# Side-chain changes in a minibinder against an RNA polymerase sigma factor

The target is an RNA polymerase sigma factor from Bacillota, possibly a single domain of it.

Target sequence: MTVTEYLEQIKTARQEVEYCRRKIDELHDMAMRISGCSFEEHNSPNRQTEARFVKYLDEIEEMKTELEQKREKHMALELEITHTLMSLPDPQERQVLELIFLHGLTTQETAKQMLLSTATVKRRKADALIELEKMLHDEPQ

Starting sequence of the 64-residue binder: SDELRRLAVRITRLYIERKPGADVNDPATRKRIRSATSITLAIPGDDDDEPTEEEIEDIVRRLL

In silico complex, binder last:
Amino acid sequence: MTVTEYLEQIKTARQEVEYCRRKIDELHDMAMRISGCSFEEHNSPNRQTEARFVKYLDEIEEMKTELEQKREKHMALELEITHTLMSLPDPQERQVLELIFLHGLTTQETAKQMLLSTATVKRRKADALIELEKMLHDEPQ
Amino acid sequence: SDELRRLAVRITRLYIERKPGADVNDPATRKRIRSATSITLAIPGDDDDEPTEEEIEDIVRRLL
């Protein structure tokens, strides 16, 4: 696993949490529309509508379980990556990777926050990635 | 992707030029070339900037 792939794991985990949250909200809205559209007074209860409502509730419960698992994975990755970044000796290298990968900032946003040029941020990013690659793949040349 | 492949070829060529007789089929060497390629693509981030030849040569020198 390359250092870039290692760091990108947190972005994937965050996206999976966000997907689960959005899916739950979508399913909840669908269930609420069925509930708000209650059966017409002149019609018998629709068995198909009731089945769809129950299906949405079941899917919500499954997705809540999955959301919790994805949150735990995201938190575990966040802690692991934070610990790995702390092994970098240069504070600017640590901060650049933290802002870009853990906080999801762009290069321009990172430069603004650190009061550095974008060229300097890119140089610090390259230095940090190279140092991490050497540390994670502790092999002689 | 096509961009990744082209960059890997450029990095491999630069590596061979710097170390005559290098065994590019060695699994450890191939892994380091893959890592160097990945880091080179990550440096611009969300920018449209392409890595410069000087940046690529610096990464090859420091990782390979």

All structures and binding outcomes described here come from a model, and none has been measured.

(1) Changing Ala42 to Tyr, in the binder's second helix, gives a mutant predicted to bind more weakly than the starting design. Alanine contributes only a backbone hydrogen bond to target Lys125. Tyrosine keeps it, rests against the target's Thr4, Glu8, Phe101 and Lys125, and hydrogen-bonds to Glu8 and Lys11, while binder Ile39 loses touch with target Glu133. The added contacts do not explain the decline, and the starting design remains the incumbent.

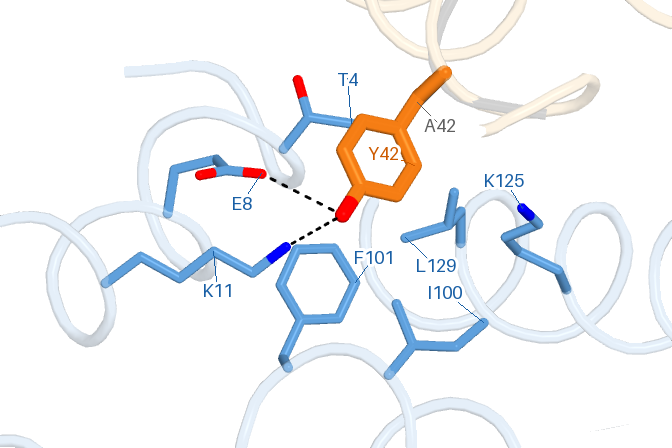
Ala42 to Tyr near target Thr4, Glu8, Lys11, Phe101 and Lys125, with the old side chain gray, the new one orange and target residues blue. Throughout, dashed lines are the polar contacts of just the one model drawn; the text counts only contacts that most of the models share.

(2) With Ala42 to Leu and Pro44 to Phe, both in the second helix, the binder is far less likely to bind, by the model. Pro44 only grazes target Thr107 and Lys122 in the incumbent, and the mutant cannot be placed reliably. Two larger side chains may crowd this end of the helix, though their effects cannot be separated. Neither is kept.

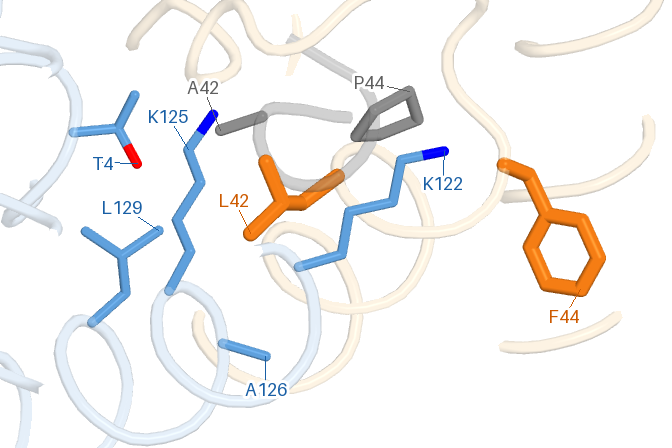
Ala42 to Leu and Pro44 to Phe, overlaid on the incumbent's pose near target Thr4, Lys122, Lys125 and Ala126.

(3) Ile16 to Leu in the first helix, together with Ser38 to Gln in the second, is predicted to make binding much tighter. Serine offers a hydrogen bond to target Thr4. The longer glutamine, whose amide can both donate and accept, hydrogen-bonds to target Thr2 and Glu5 and lies against all three residues, although binder Ile39 again loses target Glu133. Position 16 has no lasting target contact in either form, so Gln38 is the likelier cause, but it is not tested alone. This mutant becomes the incumbent.

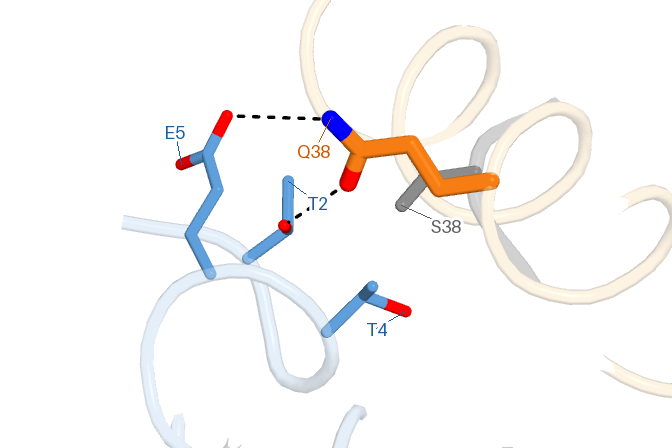
Ser38 to Gln beside target Thr2, Thr4 and Glu5.

(4) Ile43 to Leu, in the second helix, is expected to hurt. Isoleucine touches target Lys122 and Ala126, whereas leucine reaches only Ala126, and binder Asp47 loses its salt bridge to Lys122. New contacts, from binder Ile39 to Ala126 and from binder Asp46 to target Thr106, apparently do not compensate. The two side chains are isomers, which suggests that the position of the branch matters. Isoleucine stays.

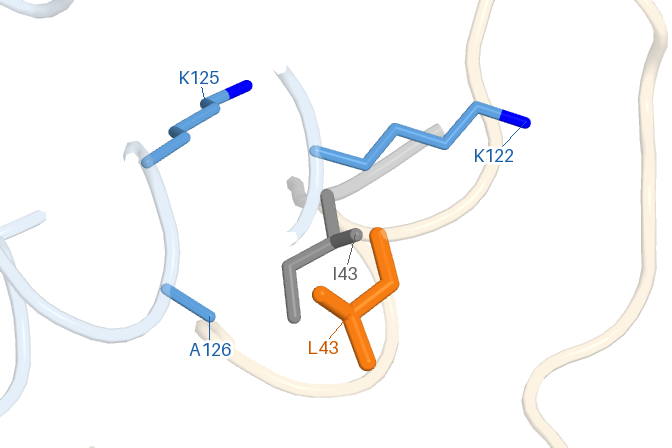
Ile43 to Leu beside target Lys122, Lys125 and Ala126.

(5) For Asp47 to Glu, in the loop after the second helix, the predicted effect is strongly negative. Aspartate sits against target Lys122 and forms a salt bridge with it; with glutamate, the model finds no dependable arrangement of the complex. Since the charge is unchanged, the extra methylene may misplace the carboxylate or alter the loop's shape. The incumbent stands.

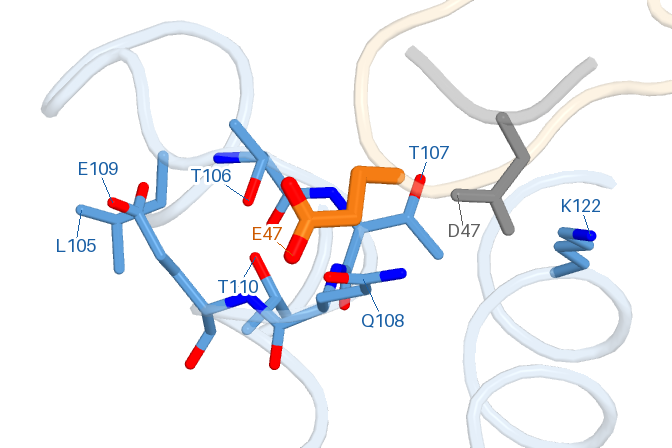
Asp47 to Glu, overlaid on the incumbent's pose near target Thr106, Thr107, Gln108 and Lys122.

(6) A mutant carrying Ile39 to Pro in the second helix and Ile59 to Leu in the third is predicted to bind far worse. In the incumbent, Ile39 covers the hydrophobic target residues Val3, Leu129 and Ile130, while Ile59 just brushes Ile130. The mutant's placement is uncertain. Proline is the natural suspect, since it shrinks the side chain and removes a backbone hydrogen-bond donor within a helix, but the pairing leaves this unproven. Both changes are dropped.

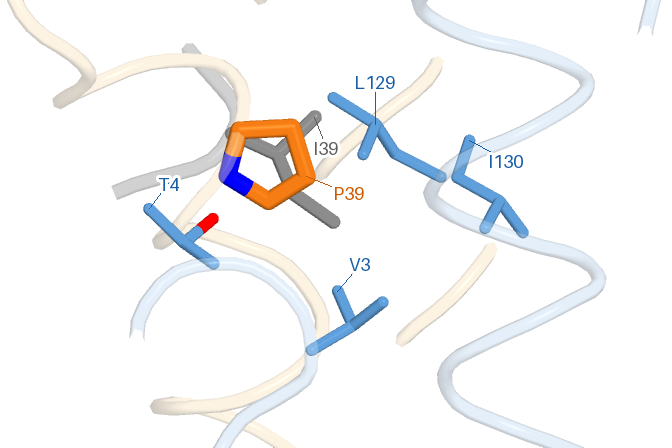
Ile39 to Pro, overlaid on the incumbent's pose near target Val3, Leu129 and Ile130.

(7) Lys31 to Arg, in the second helix, is predicted to bind more tightly. Lysine lies against target Met1 and Thr2. Arginine instead forms salt bridges with target Glu133 and Glu139 and both touches and hydrogen-bonds to His137, while binder Arg32 gains a salt bridge to Glu139. The broad guanidinium group can serve several partners at once, which plausibly suits this acidic patch. Arg31 is carried forward in the new incumbent.

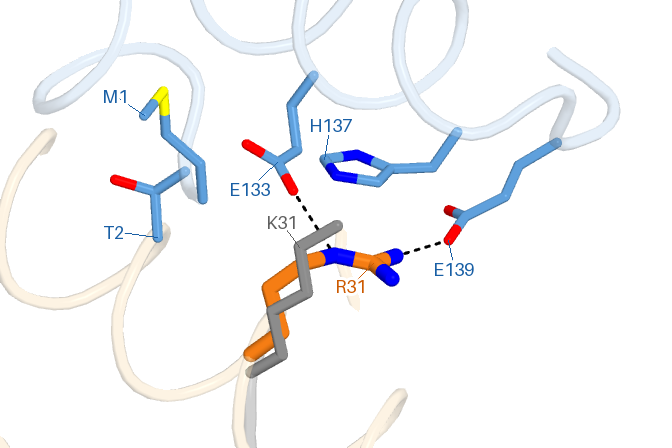
Lys31 to Arg among target Met1, Thr2, Glu133, His137 and Glu139.

(8) Combining Gln38 to Glu with Ala42 to Gly makes the design less likely to bind, by the model. Glutamate keeps the hydrogen bond to target Thr2 but loses the one to Glu5, whose negative charge it now faces. Glycine preserves the backbone bond to target Lys125, though it generally destabilizes helices. Despite some new contacts elsewhere, binder Arg31 and Arg32 both lose target Glu139, and binder Ile43 loses target Lys122. Repulsion and a looser helix could each contribute, and neither change is retained.

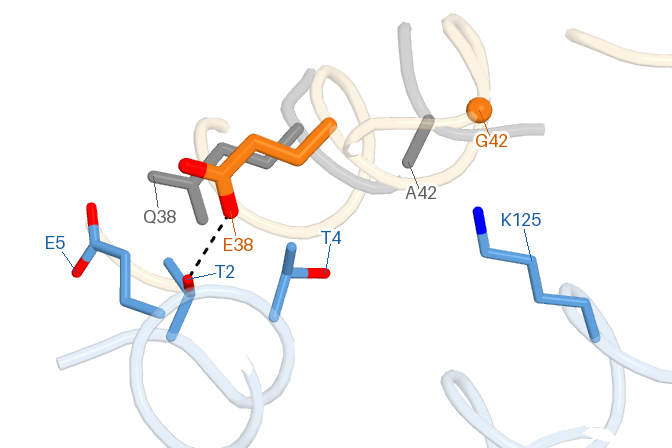
Gln38 to Glu and Ala42 to Gly near target Thr2, Thr4, Glu5 and Lys125.

(9) Leu4 to Glu in the binder's first helix and Ile56 to Met in its third are together expected to help. Neither position makes sustained contact with the target, before or after, so the contacts offer no explanation. An effect on the binder's own fold is possible, as glutamate is often favorable near the start of a helix. Both changes enter the incumbent, with no way to divide the credit.

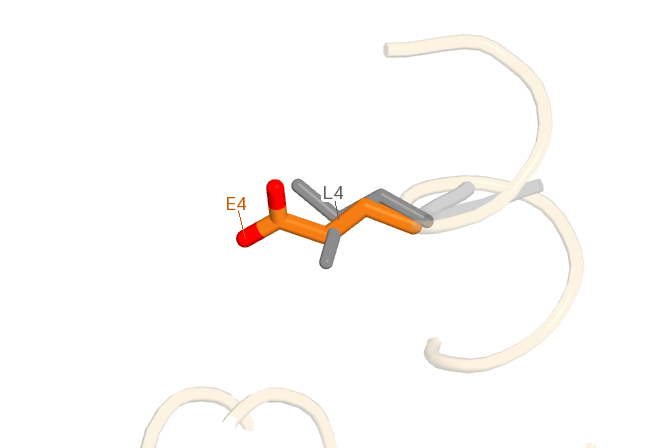
Leu4 to Glu in the binder, with no target residue near enough to be drawn.

(10) Gly45 to Glu, in the loop after the second helix, is predicted to weaken binding greatly. Glycine skims target Thr107 and Lys125, and glutamate settles against Thr107 without forming a salt bridge. The contacts say little about so large a decline. One inference is that the loop needs a backbone conformation that glycine adopts more easily than other residues. Glycine is kept.

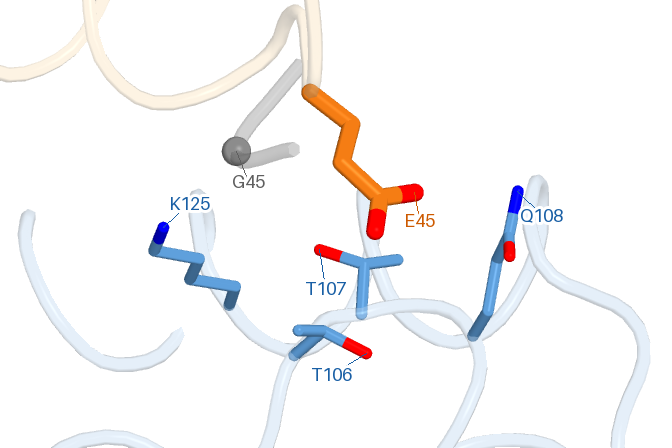
Gly45 to Glu near target Thr106, Thr107, Gln108 and Lys125.

(11) Ile43 to Leu, now paired with Glu55 to Asp in the third helix, has a negative predicted effect. Leucine again touches target Ala126 but not Lys122. Binder Ile39 gains Ala126, and binder Asp46 loses a hydrogen bond to target Thr107. Position 55 stays clear of the target, and the result resembles that of Leu43 alone. The incumbent is unchanged.

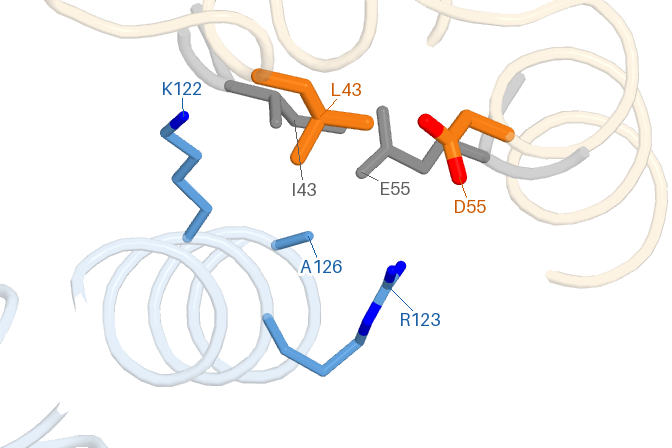
Ile43 to Leu and Glu55 to Asp, with target Lys122, Arg123 and Ala126.

(12) When Ala42 to Asp accompanies Gly45 to Glu, the mutant is predicted to bind much worse. Asp42 trades the backbone hydrogen bond to target Lys125 for a salt bridge, and Glu45 hydrogen-bonds to target Thr118. However, the binder shifts on the target, its Arg31 and Arg32 part from target Glu139, and its Ile43 leaves target Lys122. The new polar contacts seem to come at the expense of established ones, and the mutant is set aside.

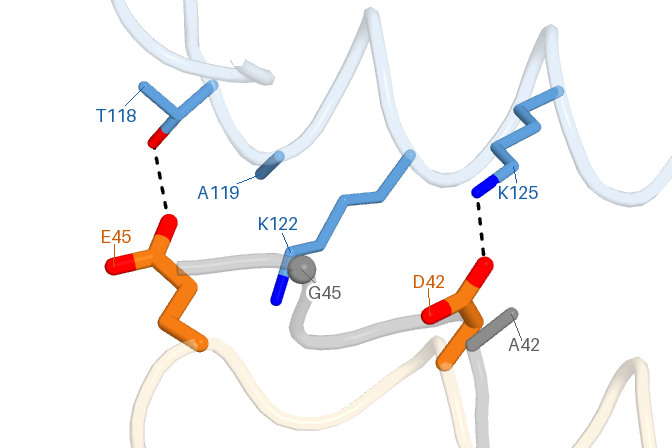
Ala42 to Asp and Gly45 to Glu near target Thr118, Ala119, Lys122 and Lys125, with the earlier binder overlaid on the new pose.

(13) Ala42 to Asp on its own is expected to hurt severely. Where alanine holds target Lys125 through its backbone, the aspartate mutant yields no trustworthy complex. A nearby lysine is evidently not enough to make an acid welcome, perhaps because a carboxylate is costly to shield from water and aspartate forms helices poorly. Size alone is an unlikely explanation, since the larger tyrosine does less harm. Alanine remains.

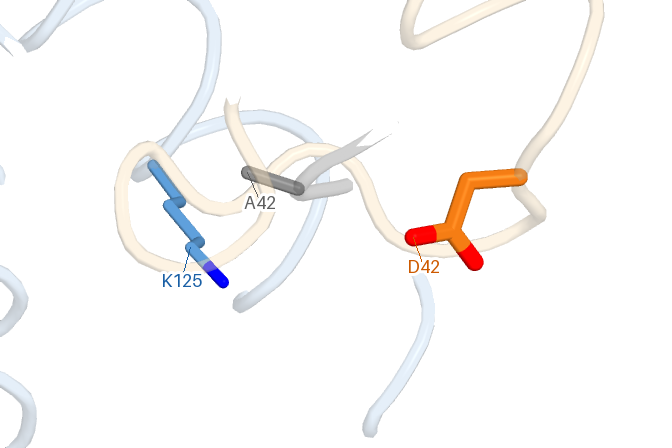
Ala42 to Asp, overlaid on the incumbent's pose beside target Lys125.

(14) Gly45 to Glu with Glu55 to Asp leaves the binder much less likely to bind, by the model. This time Glu45 hydrogen-bonds to target Gln108 and leans on Lys122, while Asp55 has no stable partner on the target. Binder Asp46 loses its contact with target Thr106 and its hydrogen bonds to Thr107. Glu45 finds different partners in different mutants, which suggests a loop that no longer seats consistently. Neither change is adopted.

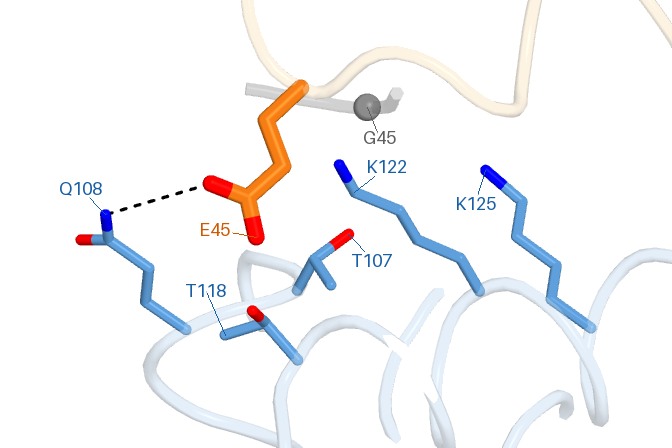
Gly45 to Glu near target Thr107, Gln108, Thr118, Lys122 and Lys125.

(15) The pair Ile43 to Leu and Gly45 to Glu is predicted to bind more weakly. Here leucine keeps both target Lys122 and Ala126, and Glu45 hydrogen-bonds to target Thr107, but binder Asp46 again loses Thr106 and its bonds to Thr107. The decline is milder than with Glu45 alone, so the two penalties do not simply add; the contacts do not establish why. The incumbent is retained.

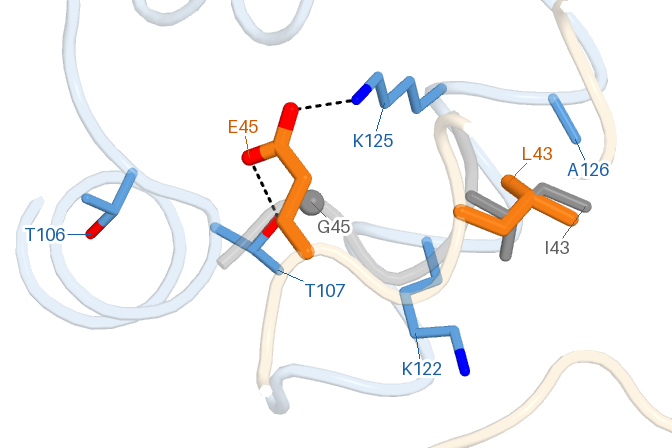
Ile43 to Leu and Gly45 to Glu near target Thr106, Thr107, Lys122, Lys125 and Ala126.

(16) For Gln38 to Ser with Ala42 to Val, the predicted effect is large and negative. Serine returns to target Thr4, giving up glutamine's hydrogen bonds to Thr2 and Glu5. Valine also touches Thr4 and keeps the backbone bond to target Lys125, which binder Ile43 now bonds as well. The loss fits an important role for Gln38, although valine's branch close to the backbone may also strain the helix. Both changes are discarded.

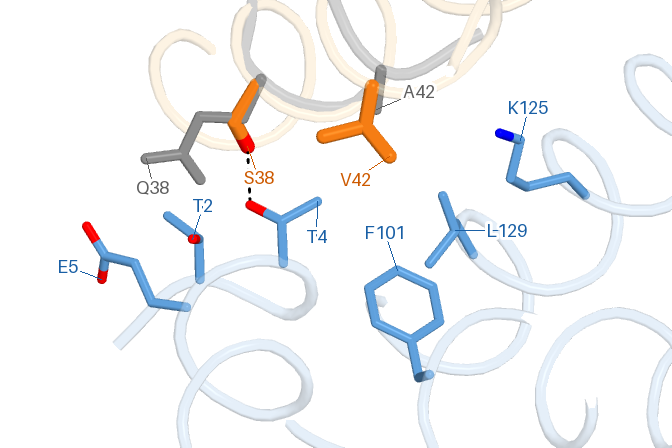
Gln38 to Ser and Ala42 to Val near target Thr2, Thr4, Glu5, Phe101 and Lys125.

(17) Asp46 to Ser in the loop and Ile59 to Ala in the third helix yield a mutant predicted to bind worse. Aspartate lies against target Thr106 and Thr107 and hydrogen-bonds to Thr107, including its backbone; serine maintains none of this. Alanine scarcely reaches target Ile130, which isoleucine contacts directly. The binder's Ala42 and Ile43 also lose their contacts, and its Asp58 approaches the similarly charged target Asp127. Either shortened side chain could loosen the interface, and neither is carried forward.

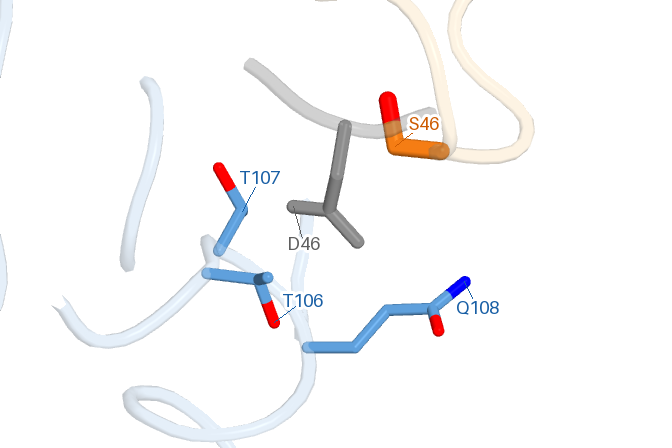
Asp46 to Ser beside target Thr106, Thr107 and Gln108.

(18) Ile43 to Val, with Arg62 to His in the third helix, is predicted to bind far more weakly. In the incumbent, Arg62 forms a salt bridge with target Asp127, rests on Ile130 and hydrogen-bonds through the backbone with Lys134. The model cannot settle on a position for the mutant. Histidine is shorter and mostly neutral, so it probably cannot replace the salt bridge, while valine offers less surface to target Lys122 and Ala126. Their shares are unknown, and the incumbent holds.

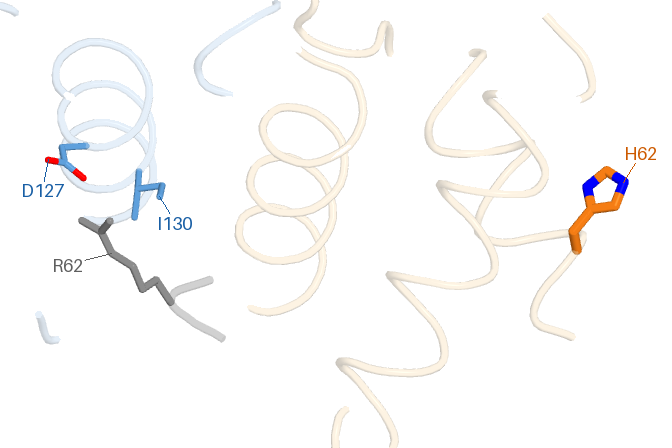
Arg62 to His, overlaid on the incumbent's pose near target Asp127 and Ile130.

The best design overall is the ninth mutant, which carries Leu4 to Glu, Ile16 to Leu, Lys31 to Arg, Ser38 to Gln and Ile56 to Met. It is predicted to bind far better than the starting design, and the model is confident of its interface.

Final sequence: SDEERRLAVRITRLYLERKPGADVNDPATRRRIRSATQITLAIPGDDDDEPTEEEMEDIVRRLL

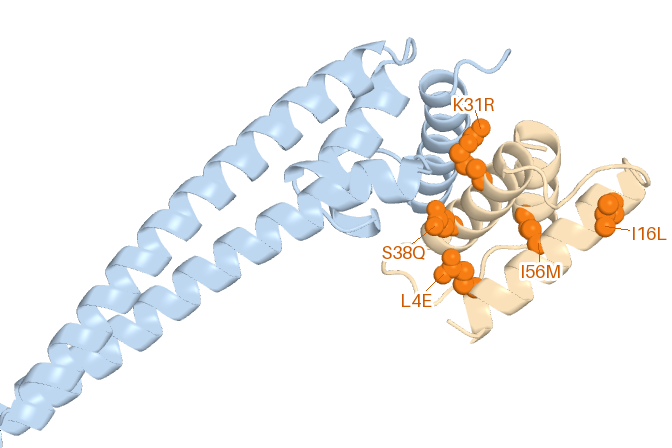
The final complex, with the target pale blue, the binder pale orange and side chains that differ from the start shown as orange spheres.

The predictions favor a binder with a hydrophobic center and well-matched polar edges. Binder Ile39, Ile59 and Leu63 cover the target's Leu129 and Ile130 patch, while position 43, against target Lys122 and Ala126, prefers isoleucine to leucine. Position 38 appears to want a long, neutral amide for target Thr2 and Glu5. Arginines at 31, 32, 34 and 62 meet target Glu133, Glu139, Glu5 and Asp127, with the direct evidence strongest at 31. In the binder's loop, the model favors glycine at 45 and short acids at 46 and 47, facing target Thr107 and Lys122 respectively.

The predictions argue against replacing binder Ala42 and against glutamate at 45 or 47. On the weaker evidence of paired changes, they also discourage an acid at 38, proline at 39 and shorter side chains at 46, 59 or 62. Above all, they favor preserving the fit of the second helix and its loop over adding contacts that disturb it.